# An antibody Fv against the probable kinase At5g41260

The target is the probable serine/threonine-protein kinase At5g41260 from Rosaceae, and the sequence used may be just one domain of it. The site is mostly helical and mixes charged, polar and hydrophobic side chains.

Target sequence: MWTDQMQETLDSKKKGDSAFKHKDFRTTIECYSQFIDVGTMVSPTIFARRGLSYLMNGMPQEALNDATQAQVISPTWHIASYLQAAALSALGNGQ

Starting Fv: VH: EVQLLESGGGLVQPGGSLRLSCAASGFDFSLYRMSWVRQAPGKGLEWVSAIGYSGSYTYYADSVKGRFTISRDNSKNTLYLQMNSLRAEDTAVYYCAKSLSFYTYWGQGTLVTVSS VL: DIQMTQSPSSLSASVGDRVTITCRASQSIKAFLNWYQQKPGKAPKLLIYAASYLESGVPSRFSGSGSGTDFTLTISSLQPEDFATYYCQQQLNRMIATFGQGTKVEIK

A model of the two together, with the target as the first chain:
């Protein structure tokens, strides 16, 4: 039982997945943001991938925010914690 | 530096309309959710509406659904709130806020007074 | 809809006191809970996000804890600049938010 909104949301995720695979980080941010904006449950992987994409796009505060979201969803997931540390390092080096 | 500047508030009679604007600068506006949060005099914060980064998804508090319309123009870095059929209980300072998962910056607010 | 209830609604405290404010959600919000400080005539300021993470520039005397439905903001040693109103806010659905009613911390 899919609505048109749900289908558009899934298409945004698929476009984001492709963009991430091809290291198109700006497109990844945009597509995943549309997916996340629907407000449904989101895999910690999506936040981690958008977080890495933020970091690669020179946006370490936004990366830290997403890595923290991923960590909250999956507290034992090593990738989320690693991304938090990378984002914090980038923020500290901005001195 | 990040700036959010609300405007368009004022005194209006019940049943009237106002359009609020929030001019944004100092960040890539198109990459953020935007929200309206209001605060009645002497009262707490109440979320009003939110809009996704592209403008395709909008959400409203039950108290304003059907009366208020949130929109954004990313080419002008501006967020809007069209408020119709205003009621006395809509009297508040209206803040715009920039967000991802939390409200990192808030504007100074604009006062809307709905009174006979 | 998710209801957020803060306790107490107000409190009086002296400089140096330990202050504890609680926030309860009507259903589990995991750790998607933020705390804001608001001084009179000013916009709110983010203190804590994701229940326990301190925003940059916020003094370490502020701390947050909790998950699920019960959350606590603690000020370990109240300072003169901490007299303000504090709000919790849930964002389980990232587009929809609900604030607690606020806790006013006043000088005794």
């Amino acid at each position: 039982m899919w609505t048109d909104q749900m289908q558009e949301t899934l298409d945004s995720k698929k476009k984001g997945d492709s963009a991430f695979k091809h290291k198109d980080f700006r497109t990844t941010i945009e597509c995943y943001s549309q997916f996340i904006d629907v407000g449904t449950m989101v895999s910690p992987t999506i936040f981690a991938r958008r977080g890495l994409s933020y970091l690669m796009n020179g946006m370490p505060q936004e990366a830290l925010n997403d890595a923290t979201q991923a960590q909250v969803i999956s507290p034992t997931w090593h990738i989320a914690s690693y991304l938090q540390a990378a984002a914090l390092s980038a923020l500290g080096n901005g001195q | 530096e990040v700036q959010l500047l609300e405007s368009g508030g004022g005194l209006v009679q019940p049943g009237g309309s106002l359009r609020l604007s929030c001019a944004a600068s100092g960040f890539d506006f198109s990459l953020y959710r935007m929200s309206w949060v209001r605060q009645a005099p002497g009262k707490g914060l109440e979320w009003v509406s939110a809009i996704g980064y592209s403008g395709s998804y909008t959400y409203y508090a039950d108290s304003v659904k059907g009366r208020f319309t949130i929109s954004r123009d990313n080419s002008k870095n501006t967020l809007y709130l069209q408020m119709n059929s205003l009621r006395a209980e809509d009297t508040a300072v209206y803040y715009c806020a920039k967000s991802l998962s939390f409200y990192t910056y808030w504007g100074q607010g604009t006062l809307v007074t709905v009174s006979s | 809809d998710i209801q957020m209830t803060q306790s107490p609604s107000s409190l009086s405290a002296s400089v140096g006191d330990r202050v504890t404010i609680t926030c309860r959600a009507s259903q589990s919000i995991k750790a998607f809970l933020n705390w804001y400080q608001q001084k009179p005539g000013k916009a709110p300021k983010l203190l804590i996000y994701a229940a326990s993470y301190l925003e940059s520039g916020v003094p370490s005397r502020f701390s947050g804890s909790g998950s699920g439905t019960d959350f606590t903001l603690t000020i370990s040693s109240l300072q003169p600049e901490d007299f303000a109103t504090y709000y919790c806010q849930q964002q389980l659905n990232r587009m929809i938010a609900t604030f607690g009613q606020g806790t006013k911390v006043e000088i005794k």

The binder's heavy and light chains are marked HC and LC, and numbering runs sequentially along each chain rather than following an antibody scheme. The structures and binding outcomes are all predictions, with no experimental measurements behind them. Each step is made on, and compared with, the current lead, initially the starting Fv.

## LC CDR1 and the patch around Val72

In the first step, LC F32S ranks worse than the current lead. LC Phe32 lies against target Gln69, Val72 and Ile73, whereas serine makes no lasting contact. The small polar side chain probably leaves this partly hydrophobic patch uncovered.

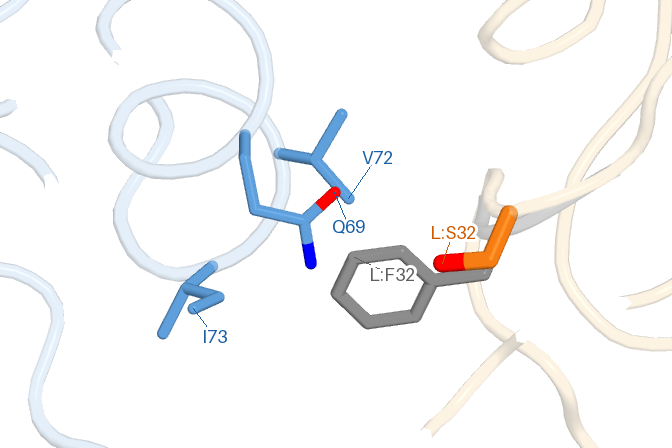
LC F32S beside target Gln69, Val72 and Ile73, with the old side chain gray, the new one orange and target residues blue. These views use one predicted model apiece and draw its polar contacts as dashes; the discussion ignores those that don't recur across predictions.

With LC F32H, predicted affinity decreases. Histidine retains a ring but only grazes target Gln69 and loses Val72 and Ile73. Being smaller and more polar, it appears a poor substitute for phenylalanine here.

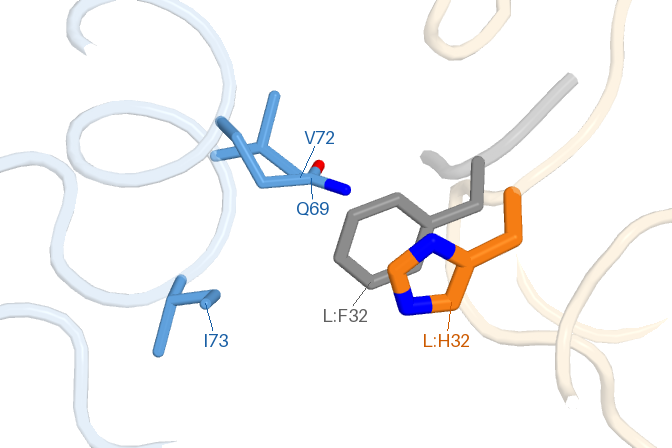
LC F32H with target Gln69, Val72 and Ile73.

One position earlier, LC A31P is predicted to destabilize the complex. Proline touches target Val72 just as alanine does, but HC Ser101 no longer packs against target Gln69. A stiffer loop may shift how the Fv sits.

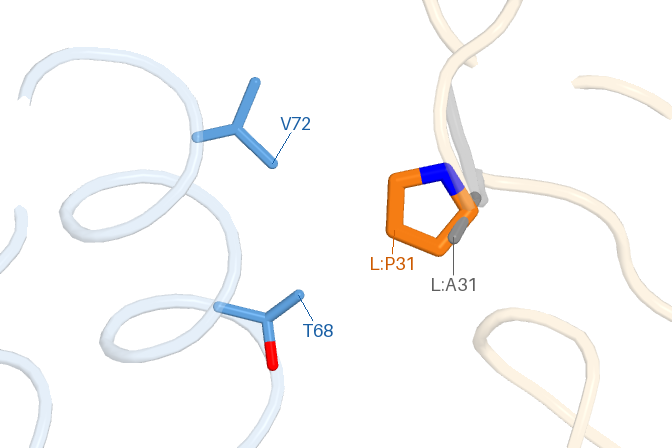
LC A31P near target Thr68 and Val72, with the old binder laid onto the new pose.

LC A31M ranks worse. Methionine also rests on target Val72 and finds no new partner for its extra length. The contacts do not explain the decline, though both replacements suggest that this position prefers a small side chain.

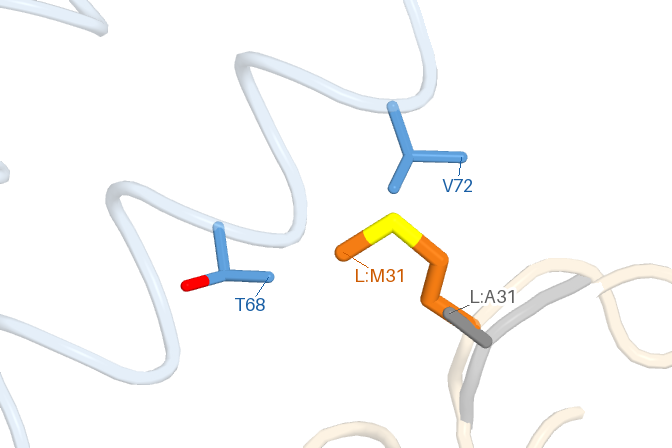
LC A31M near target Thr68 and Val72, with the old binder superposed on the new pose.

## The surface around Arg26 and Glu62

The pair HC S30E/LC Y49N is predicted to be neutral, and the lead stays as it is. HC Ser30 only brushes target Arg26; glutamate forms a salt bridge with it but also comes near the like charge of target Glu30. In the LC framework, asparagine gives up most of the contact between Tyr49 and target Thr68. Gains and losses may cancel, or each may be small.

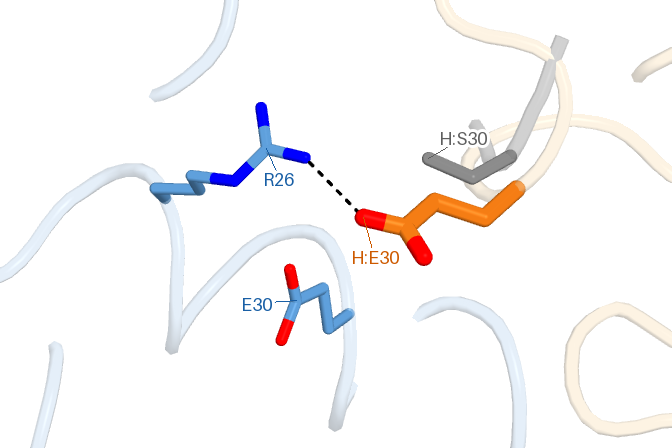
HC S30E with target Arg26 and Glu30.

HC L100P/LC F32Y ranks far worse. In the lead, HC Leu100 lies against target Tyr54 and Glu62, and LC Phe32 covers the Val72 patch. The variant cannot be placed reliably on the target, so its contacts are unknown. Proline could distort HC CDR3 and the tyrosine hydroxyl could fit poorly, but this step cannot separate the two.

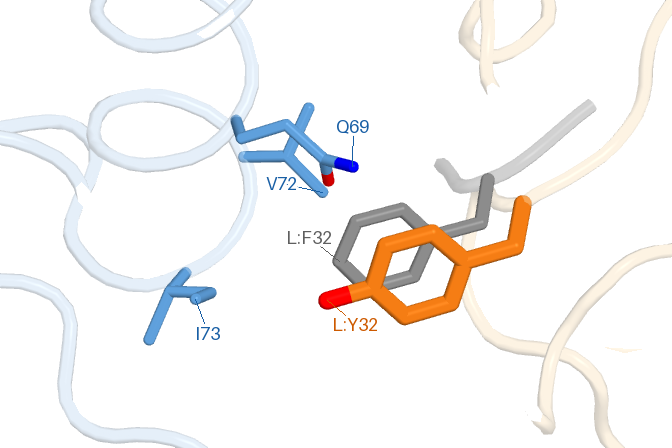
LC F32Y with target Gln69, Val72 and Ile73.

HC Y32F is predicted to stabilize the complex and becomes the current lead. HC Tyr32 packs against target Glu62 and hydrogen-bonds to it. Phenylalanine gives up that bond, keeps the packing and adds target Met59, while HC Lys98 gains a salt bridge to Glu62. Removing the hydroxyl plausibly frees the carboxylate for a charged partner and lets the ring settle against the methionine. In addition, the HC Ser101 backbone bonds to target Asn65, and HC Phe102 meets target Thr68.

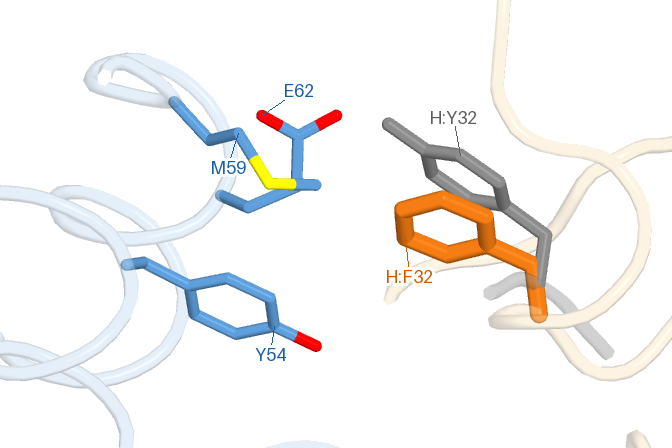
HC Y32F with target Tyr54, Met59 and Glu62.

Predicted affinity decreases sharply with HC D28G/Y103T. Glycine removes the salt bridge from HC Asp28 to target Arg26, and threonine loses the faint contact of HC Tyr103 with target Gln61 and Asn65. Contacts also rearrange around HC Leu100 and HC Tyr53, the latter trading target Glu30 and Gln34 for Asp37 and Arg50. The lost charge pair is one candidate cause, but either change could also unsettle its loop.

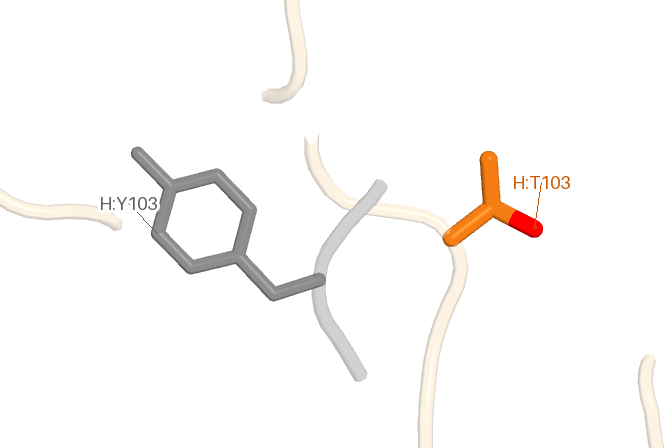
HC Y103T, with the old binder laid onto the new pose and no target residue near enough to draw.

HC L31Q/LC R94Y is predicted to be strongly deleterious. HC Leu31 sits among target Arg26, Ile29 and Met59, a setting that suits an aliphatic side chain. LC Arg94 lies along target Ile36 and Phe47 and hydrogen-bonds to the backbone at Ile36 and Thr40. No dependable binding geometry emerges for the variant. Glutamine may be too polar for the first site, or tyrosine too inflexible for the second.

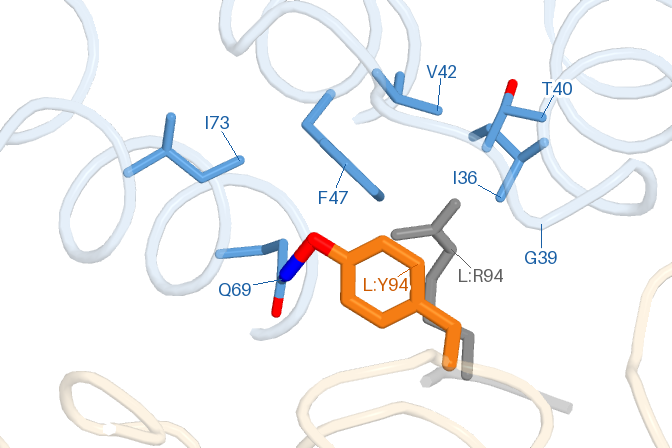
LC R94Y with target Ile36, Gly39, Thr40, Val42, Phe47, Gln69 and Ile73.

## The Asp37 region and the helix carrying Asn65

With HC Y53S/L100Q, predicted affinity increases, and both changes pass into the current lead. HC Tyr53 lies across target Glu30, Ser33 and Gln34, bonding to the Glu30 backbone. Serine instead hydrogen-bonds to target Asp37 through both side chain and backbone, and neighboring HC Ser54 meets Gln34.

At HC position 100, glutamine keeps leucine's packing against target Glu62 and Asn65 and adds hydrogen bonds to Asn65, Asp66 and the Glu62 backbone. HC Ser101 loses its backbone bond to Asn65, and HC Phe102 leaves target Thr68 and Gln69. Both new side chains seem suited to their polar, acidic surroundings, but neither can be credited alone.

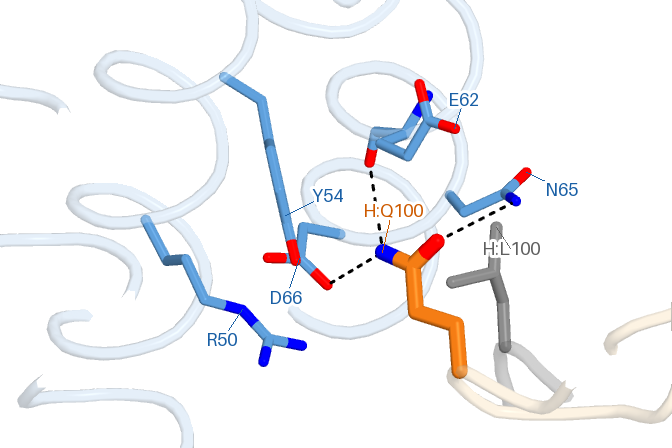
HC L100Q with target Arg50, Tyr54, Glu62, Asn65 and Asp66.

HC Y57G/LC Y53F is predicted to destabilize the complex. HC Tyr57 covers target Gln5, Asp37 and Val38, while glycine keeps only a trace of contact with Val38. At LC position 53, phenylalanine still rests on target Thr68 but lacks the hydroxyl that bonds to target Gln84. That missing bond, a more flexible HC CDR2, or both could be responsible.

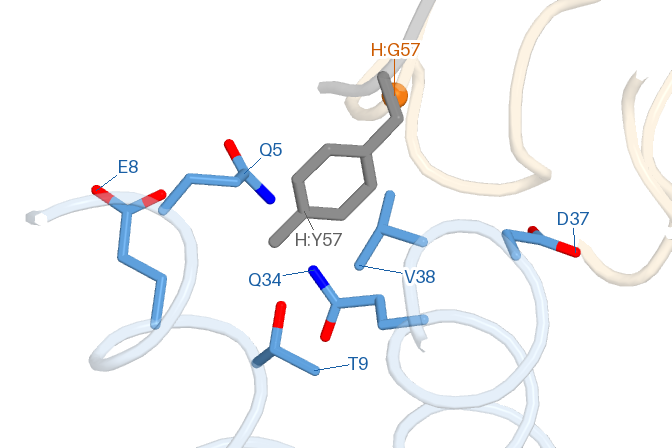
HC Y57G with target Gln5, Glu8, Thr9, Gln34, Asp37 and Val38.

Made on its own, LC F32Y ranks worse. Tyrosine preserves the ring's packing against target Gln69 and Val72, yet hydrogen bonds from HC Gln100 to target Asn65 and from HC Ser101 to Gln69 disappear. The added hydroxyl may disturb the neighboring HC CDR3. This decline is milder than that of HC L100P/LC F32Y, hinting that proline contributes there, although the leads differ.

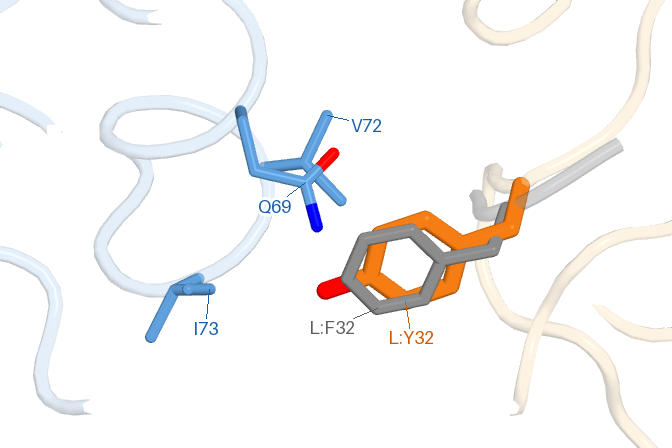
LC F32Y beside target Gln69, Val72 and Ile73.

HC Y57N leaves predicted affinity essentially unchanged and is not kept. Asparagine loses target Gln5 but still packs against Asp37 and Val38, so an aromatic ring seems dispensable here.

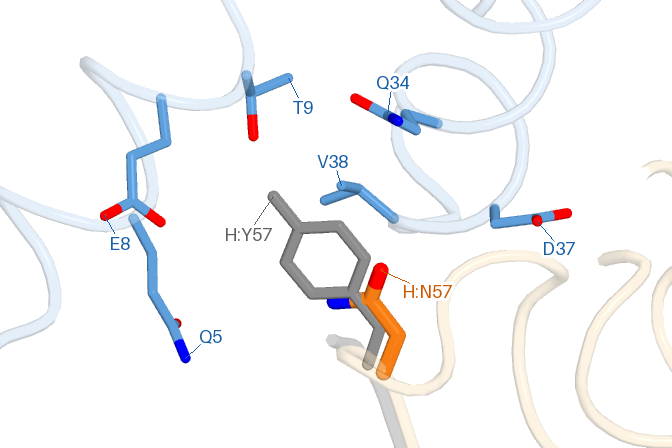
HC Y57N with target Gln5, Glu8, Thr9, Gln34, Asp37 and Val38.

HC R33S is predicted to be beneficial and joins the current lead. HC Arg33 forms a salt bridge with target Asp37, which serine hardly reaches. Meanwhile, contact with target Gln34 passes from HC Ser54 to HC Tyr57. These contacts do not readily explain the gain. Possibly, with HC Ser53 already bonding to Asp37, the bridge does not repay the cost of immobilizing and desolvating a long arginine.

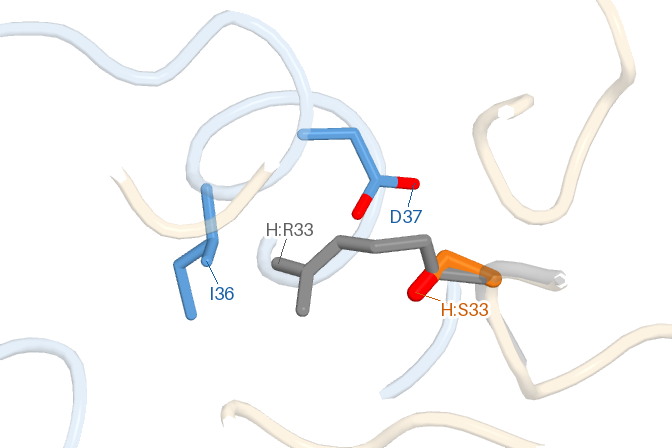
HC R33S with target Ile36 and Asp37.

The combination HC F32L/T104N ranks worse. Leucine keeps target Glu62 but loses Met59, and position 104 swaps a glancing contact with target Asn65 for one with Gln61. HC Gln100 loses its hold on Glu62 and its bond to Asn65, bonding to target Tyr54 instead. HC Leu31 gains target Glu30, and HC Ser101 gains Asn65. The phenyl ring may help position HC CDR3, though the change within that loop could equally be the cause.

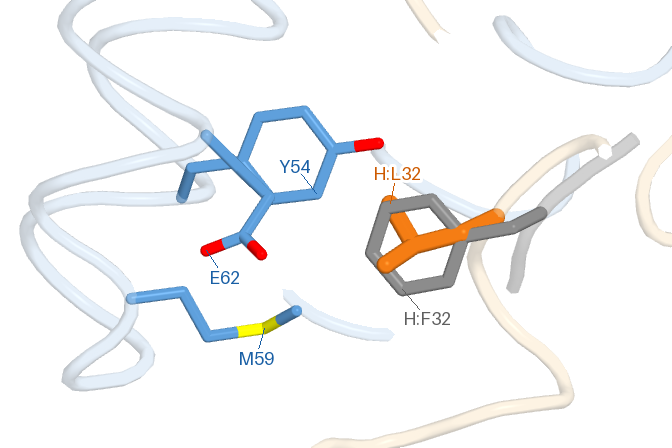
HC F32L with target Tyr54, Met59 and Glu62.

On the lead that now carries HC Ser33, HC Y57N is predicted to be neutral and is not adopted. Tyrosine's packing against target Gln5, Gln34, Asp37 and Val38 fades to light contact, while HC Ser54 regains Gln34. That so much packing can go without a clear penalty suggests it contributes little.

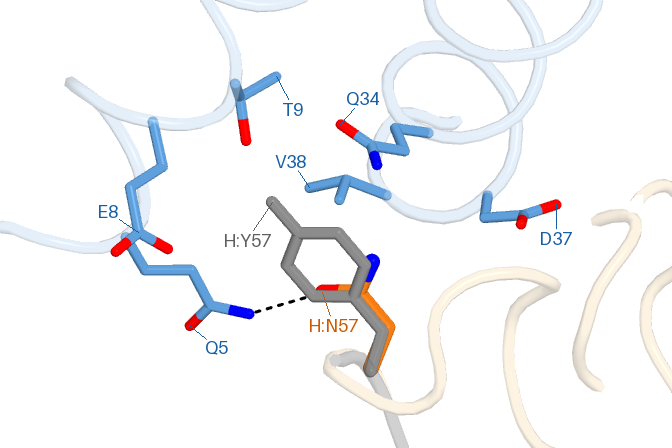
HC Y57N in the HC Ser33 background, with target Gln5, Glu8, Thr9, Gln34, Asp37 and Val38.

## The interface as a whole

The best design carries HC Y32F/R33S/Y53S/L100Q and an unchanged LC. It ranks far better than the starting Fv, and its interface is predicted with confidence.

Final Fv: VH: EVQLLESGGGLVQPGGSLRLSCAASGFDFSLFSMSWVRQAPGKGLEWVSAIGSSGSYTYYADSVKGRFTISRDNSKNTLYLQMNSLRAEDTAVYYCAKSQSFYTYWGQGTLVTVSS VL: DIQMTQSPSSLSASVGDRVTITCRASQSIKAFLNWYQQKPGKAPKLLIYAASYLESGVPSRFSGSGSGTDFTLTISSLQPEDFATYYCQQQLNRMIATFGQGTKVEIK

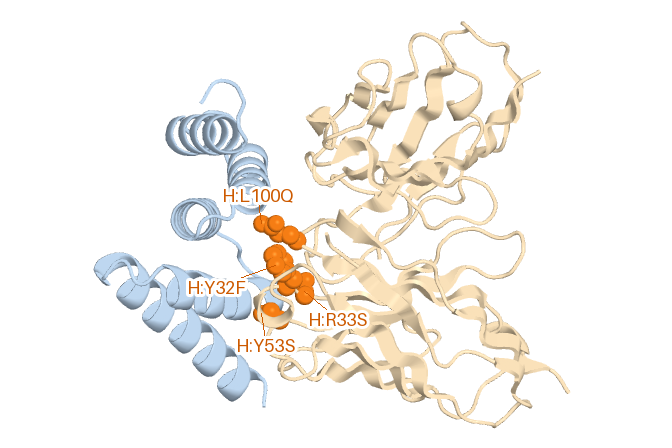
The whole final complex, with the target pale blue, the binder pale orange and the side chains that differ from the start as orange spheres.

The predictions favor phenylalanine at two places: LC position 32, against target Gln69, Val72 and Ile73, and HC position 32, against target Met59 and Glu62. Tyrosine does worse at both. Serine and histidine are also disfavored at the LC site, as are proline and methionine in place of the adjacent LC Ala31.

Around the target's acidic residues, the predictions favor mostly neutral hydrogen-bonding side chains. HC Ser53 at Asp37 and HC Gln100 at Glu62, Asn65 and Asp66 are supported as a pair, and serine is preferred to arginine at HC position 33. Salt bridges need judging individually: the one from HC Lys98 to Glu62 accompanies a predicted gain, while the one from HC Arg33 to Asp37 is dispensable.

HC Asp28 and Leu31 near target Arg26, LC Arg94 against target Phe47, LC Tyr53 at target Gln84 and HC Tyr103 are prudent to keep, and proline at HC position 100 is best avoided, though that evidence comes only from paired changes. HC position 57 is more permissive, accepting either tyrosine or asparagine.